The target was a bacterial DNA resolvase.

Target sequence: MRNAMKIGYARVSTVDQDAGLEAQIRDLKAAGCEKIFSEKISGTDSQRPELQEALAYIRSGDVLVVTKPDRLARSTADLLSYVQTLQSTKCGLIVLSMNGTTLDTTSPTSKLMLTMLAAVAEFERDLMLERQREGIAKAKAEGRPMGRPRTVLSKTETIRKLRQKGLSAADIARKLGIARSGVYRALETVKA

Starting minibinder: SEEEERNERDGERIFERLEKEREKWKKEYGEEGAEEIFRFMLKLVLQFLFPKGNKLFYNYLNQ

Here is the predicted structure of the unmutated complex.
Amino acid sequence: MRNAMKIGYARVSTVDQDAGLEAQIRDLKAAGCEKIFSEKISGTDSQRPELQEALAYIRSGDVLVVTKPDRLARSTADLLSYVQTLQSTKCGLIVLSMNGTTLDTTSPTSKLMLTMLAAVAEFERDLMLERQREGIAKAKAEGRPMGRPRTVLSKTETIRKLRQKGLSAADIARKLGIARSGVYRALETVKA
Amino acid sequence: SEEEERNERDGERIFERLEKEREKWKKEYGEEGAEEIFRFMLKLVLQFLFPKGNKLFYNYLNQ
């Protein structure tokens, strides 16, 4: 059985400079990480092969270390999910800097840390749901059809461009999700 | 702007909820402990919910 290890994970986006990755690796080494996984991928990439390698490498008693929360998670709920997964295998998480404060789930107050993360995740969910409801209500108040396509007349420029590219009226109607008769009518009224 | 006003309004709502939780924490962690937890929670919320910032949160944290 090997001794418990600090396992580092570093990430920069594909548009960041390599110097950012080296700075993270330096900070992770200074924090005592014995093994560091690193990658250069965009924040929207759903696949994180080096993070998956780090999670496959970690064993009971180990601690995953990242320099900032957004190196690992995109939301509080996402961060909480990683903490819960790590705790299910008796592993910890350290986030070295969160606006000047360290998050450390291995501390004696780990139950409080989970409670705090859960409370913020709940607030986060409430706000997302409220913003969704407000967006729907605003669309209804402005008279925009929910999920309905625009009328053929409002798409006349698009229809003309597709016709110039050689698409038939039937193809244009199918592509835009409108009646073929509407396509013919739009093409007839272009001169006005 | 309308987005800035929404952001500030959302921040006020969360701040008030956290103040209510802080009062609960005082019983278990004392006033200084509850304040440390409160400031930690504000920093967590800033990181994920207000990446462009929030005036109320920054003003409180910079005291």

All structures and binding outcomes here were predicted from computer models of the interface, not measured.

## Candidate 1

Variant L46V/F48W was predicted to bind about as well as the starting design, which remained the running best. Binder position 46 had no steady contact either way. W48 kept F48's packing against target P69, A73, R74 and S75 but lost T76 and L79, suggesting that this site accepted another large aromatic ring.

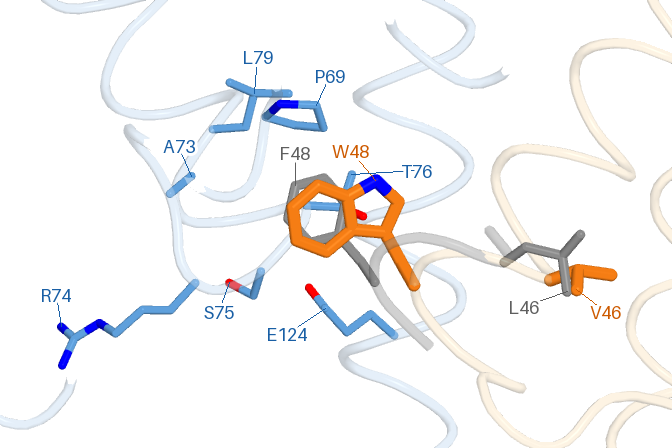
F48W and L46V near target P69, A73, R74 and S75, with old side chains gray, new ones orange and target residues blue. The close-ups each come from a single predicted structure, whose polar contacts are dashed; only those that persist from model to model count as bonds in the text.

## Candidate 2

For this binder, E2R with F48G hindered predicted binding. No reliable pose emerged. Binder E2 had only grazed target K138, whereas F48 had filled a broad site, so losing the ring was the likelier cause.

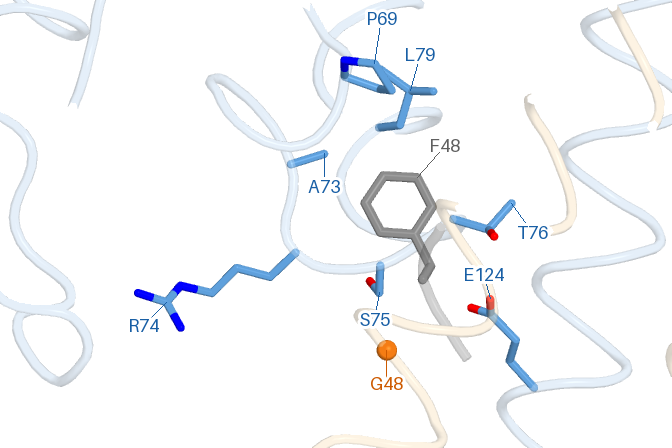
F48G beside target P69, A73, R74, S75, T76 and L79.

## Candidate 3

Introducing R17I and M41K was expected to lower binding sharply, and the variant could not be placed confidently. Binder R17 had packed against target F123 and formed a salt bridge with D126, which isoleucine cannot do. M41 had lain against target M116 and V120, a greasy surface probably ill-suited to lysine's charge.

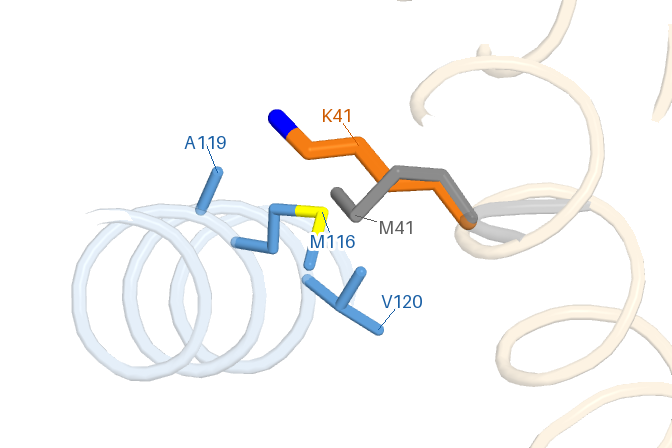
M41K near target M116, A119 and V120, with the variant laid onto the earlier pose.

## Candidate 4

With F40V and L44K, the binder was predicted to bind far less readily and had no dependable pose. On binder helix 2, F40 had contacted target M98, T101, L103 and M116, while L44 had met M98, L117 and V120. Shrinking one and charging the other plausibly disrupted a shared hydrophobic core.

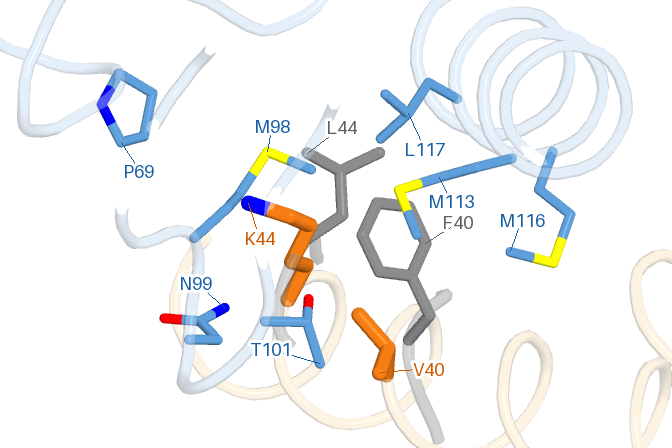
L44K and F40V near target M98, T101, M116 and L117.

## Candidate 5

Variant L44E/F48I behaved as a severely compromised binder in the model, with no trustworthy pose. Either charge at binder position 44 had now accompanied a large loss, consistent with its nonpolar surroundings. Removal of the ring at 48 may also have contributed.

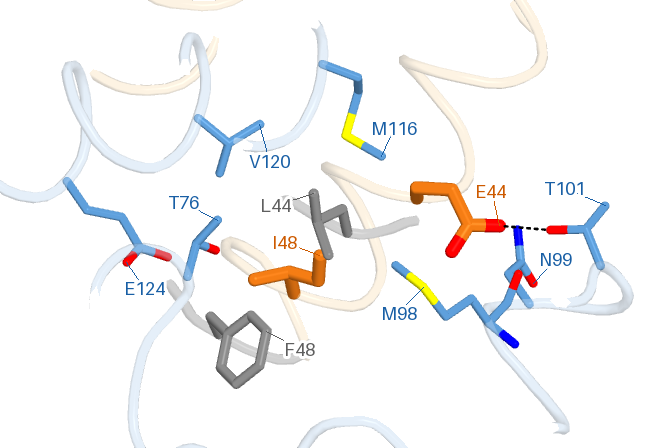
F48I and L44E near target T76, M98, M116 and V120.

## Candidate 6

Y29F with L49G hindered predicted binding and left the pose uncertain. Binder Y29 had rested on target L112, and L49 against E124. Phenylalanine drops only a hydroxyl, while glycine removes a whole side chain and tends to loosen helices, making L49G the stronger suspect.

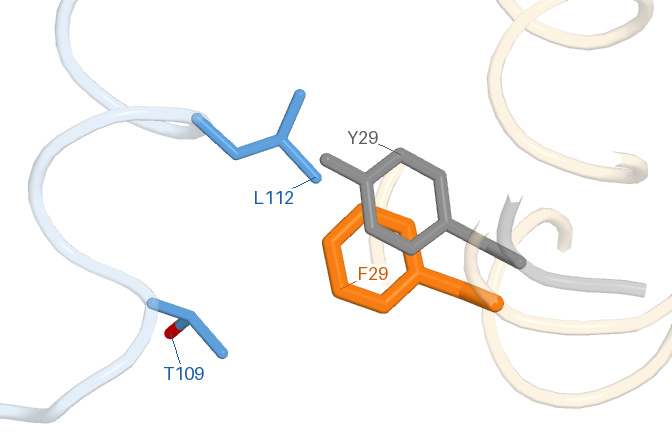
Y29F beside target T109 and L112.

## Candidate 7

Introducing R6H and L18F left modelled binding about level, and neither was kept. On binder helix 1, R6 had formed a salt bridge with target E134 while sitting near the like-charged R131; H6 only brushed both. F18 kept L18's contact with target F123 and added V120. The changes may have been minor or may have cancelled.

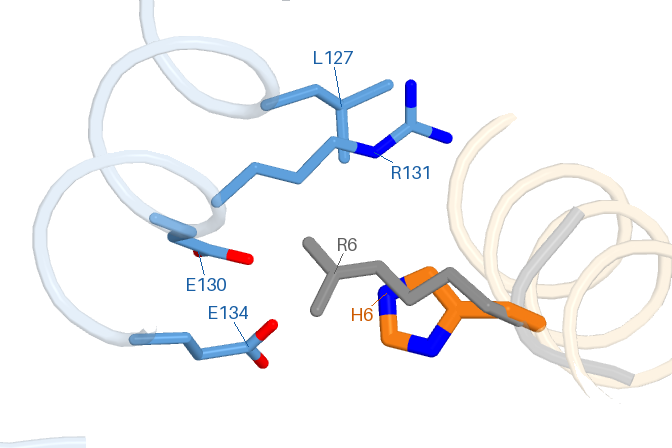
R6H near target L127, E130, R131 and E134.

## Candidate 8

Carrying K43Q and L49R, the binder was expected to bind less readily. Binder Q43 still touched target N99 but lacked K43's backbone hydrogen bond to it. R49 gave up L49's packing against target E124 and brought a positive charge near R131, a likely source of repulsion.

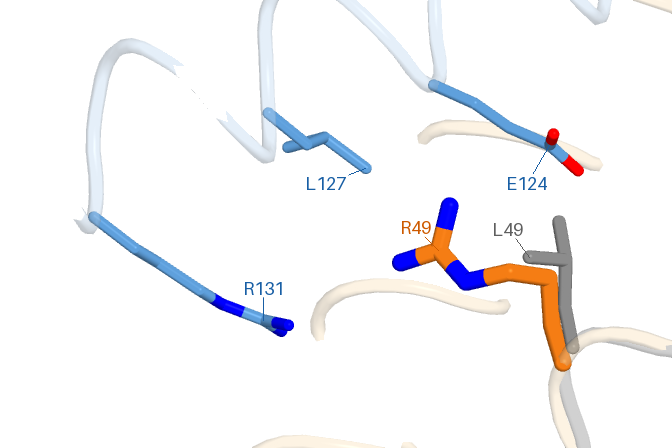
L49R near target E124, L127 and R131, with the old binder laid onto the new pose.

## Candidate 9

Variant M41F/F48V was modelled as a weaker binder. Binder F41 retained M41's contacts with target M116 and V120 and added A119. V48, however, reached only V120, abandoning the whole site that F48 had occupied. Valine was probably too small to fill it.

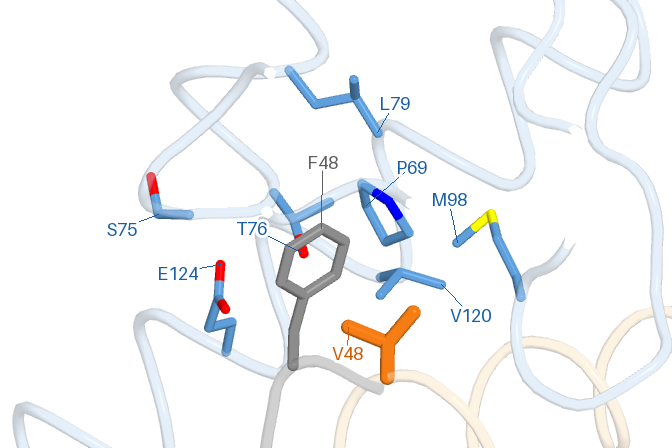
F48V near target P69, S75, T76, L79 and V120.

## Candidate 10

L18M with K43E was roughly binding-neutral in the prediction and was not carried forward. Binder M18 packed against target F123 as leucine had. E43 lost the hydrogen bond to target N99 but touched both M98 and N99. That bond therefore seemed dispensable, pointing toward L49R as the problem in candidate 8.

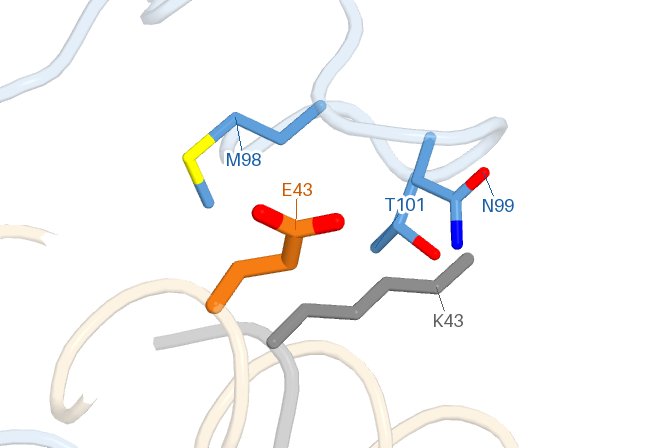
K43E beside target M98, N99 and T101.

## Candidate 11

Introducing E2K and L49R lowered predicted binding, and no convincing pose was found. Binder position 2 had lain at the fringe, by target K138. The result fitted the earlier suspicion that arginine at 49 was unwelcome near target R131, though E2K could not be excluded.

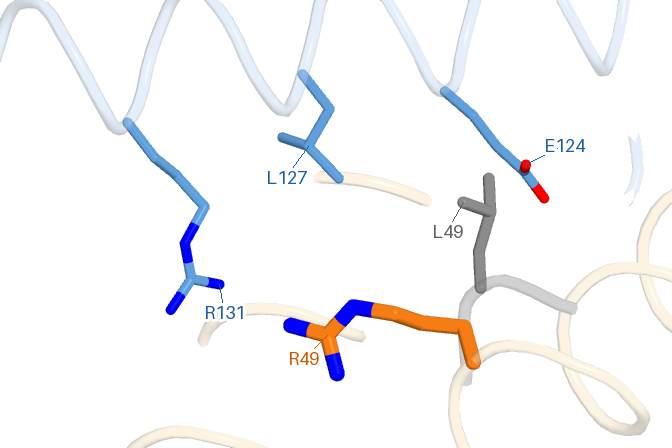
L49R beside target E124, L127 and R131.

## Candidate 12

With D10E and Q47L, the binder was predicted to bind more readily, and it became the running best. Binder E10 kept aspartate's packing on target L127 and salt bridge with R131, but in this model no longer sat close to the like-charged E130. L47 met target P69 as glutamine had, perhaps suiting its nonpolar ring better. Binder L49 also gained contact with target F123.

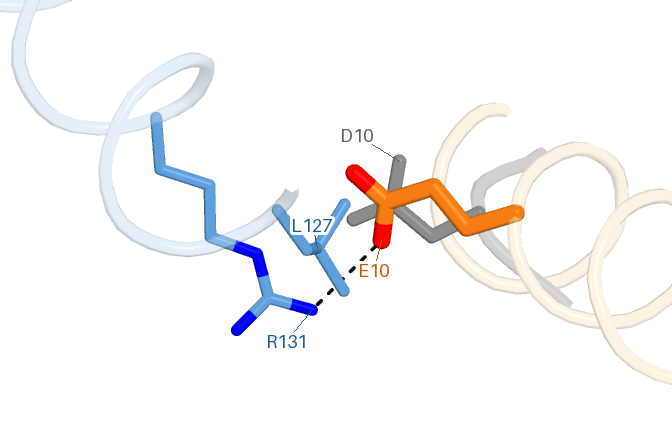
D10E beside target L127 and R131.

## Candidate 13

Variant E10M/L47Q behaved as a poorer binder than the running best in the model, so E10 and L47 stayed. Binder M10 still packed on target L127 but could not form the salt bridge with R131. Q47 touched target P69 and hydrogen-bonded to D70, while L49 lost F123. The new bond apparently did not make up for the losses.

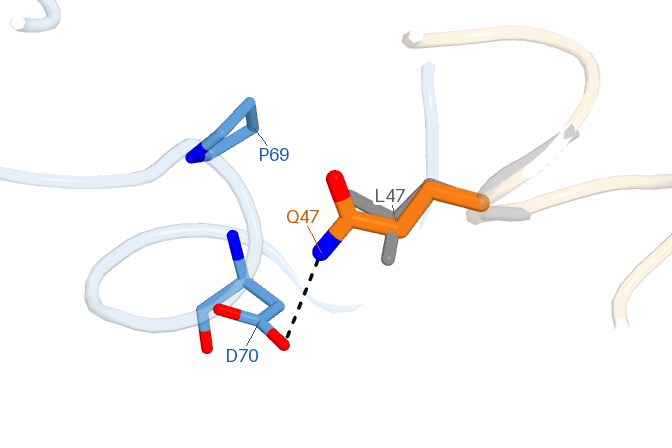
L47Q beside target P69 and D70.

## Candidate 14

E28K with I37T greatly helped predicted binding, and both joined the running best. Binder position 28 made no steady contact before or after. I37 had packed against target L112 and M116; T37 touched L112 and M113 and hydrogen-bonded to T109. Binder I14, R17 and E21 gained contacts with target V120, A119 and M116 respectively, although L44 lost M98 and L49 lost L127. The smaller, polar threonine may have let the binder settle differently.

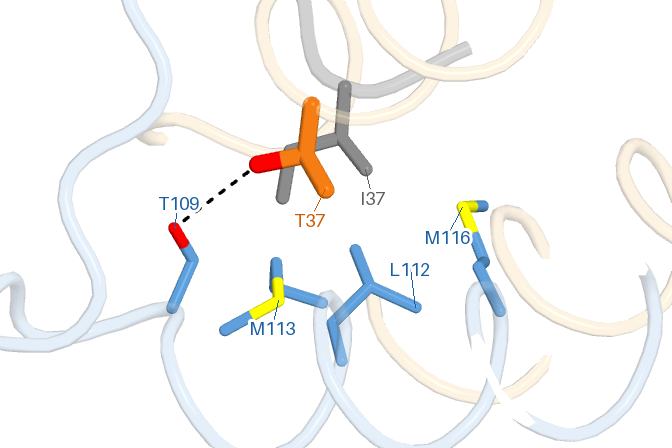
I37T near target T109, L112, M113 and M116.

## Candidate 15

Introducing I14L and T37I was predicted to lower binding steeply, and both were discarded. Binder L14 kept target F123 but lost V120. I37 packed against target L112, M113 and M116 without the hydrogen bond to T109, and binder R17, F38 and F40 each lost a contact. Since K28 was still present, this supported a role for T37, although I14L could have shared the blame.

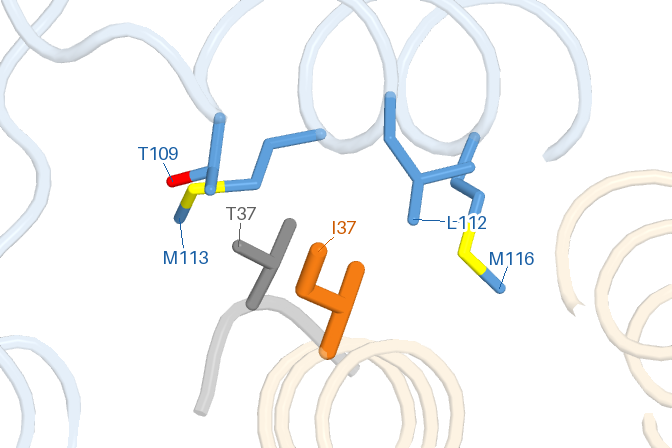
T37I near target T109, L112, M113 and M116.

## What the predictions favored

The best design overall was candidate 14, carrying D10E, E28K, I37T and Q47L. It had a confidently modelled interface and was predicted to bind far better than the start.

Final sequence: SEEEERNEREGERIFERLEKEREKWKKKYGEEGAEETFRFMLKLVLLFLFPKGNKLFYNYLNQ

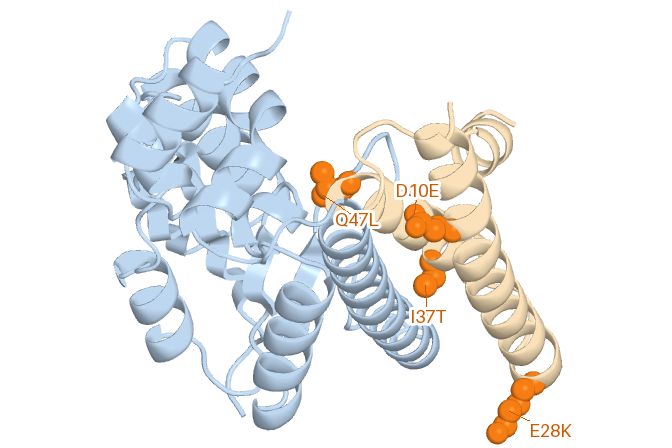
The final complex, with the target pale blue, the binder pale orange and side chains differing from the start as orange spheres.

Replacements always came in pairs, so preferences at single positions remained inferences. The predictions favored a hydrophobic face on binder helix 2. They called for a large aromatic at 48, against target P69 and A73 through T76, and for F40 against the region around target M98 and L103. Nonpolar side chains suited 41, 44, 47 and 49. At 37 they favored threonine, able to hydrogen-bond to target T109.

On binder helix 1, they favored isoleucine at 14 against target V120 and F123, and glutamate at 10 to pair with target R131. Binder R13 and R17 finished in salt bridges with target E130 and E122. Positions 6, 18, 43 and 46 appeared more forgiving.

The changes to avoid, by these predictions, were charges at binder positions 41 and 44, smaller side chains at 40 and 48, glycine or arginine at 49, and loss of the polar partners for target T109 and R131.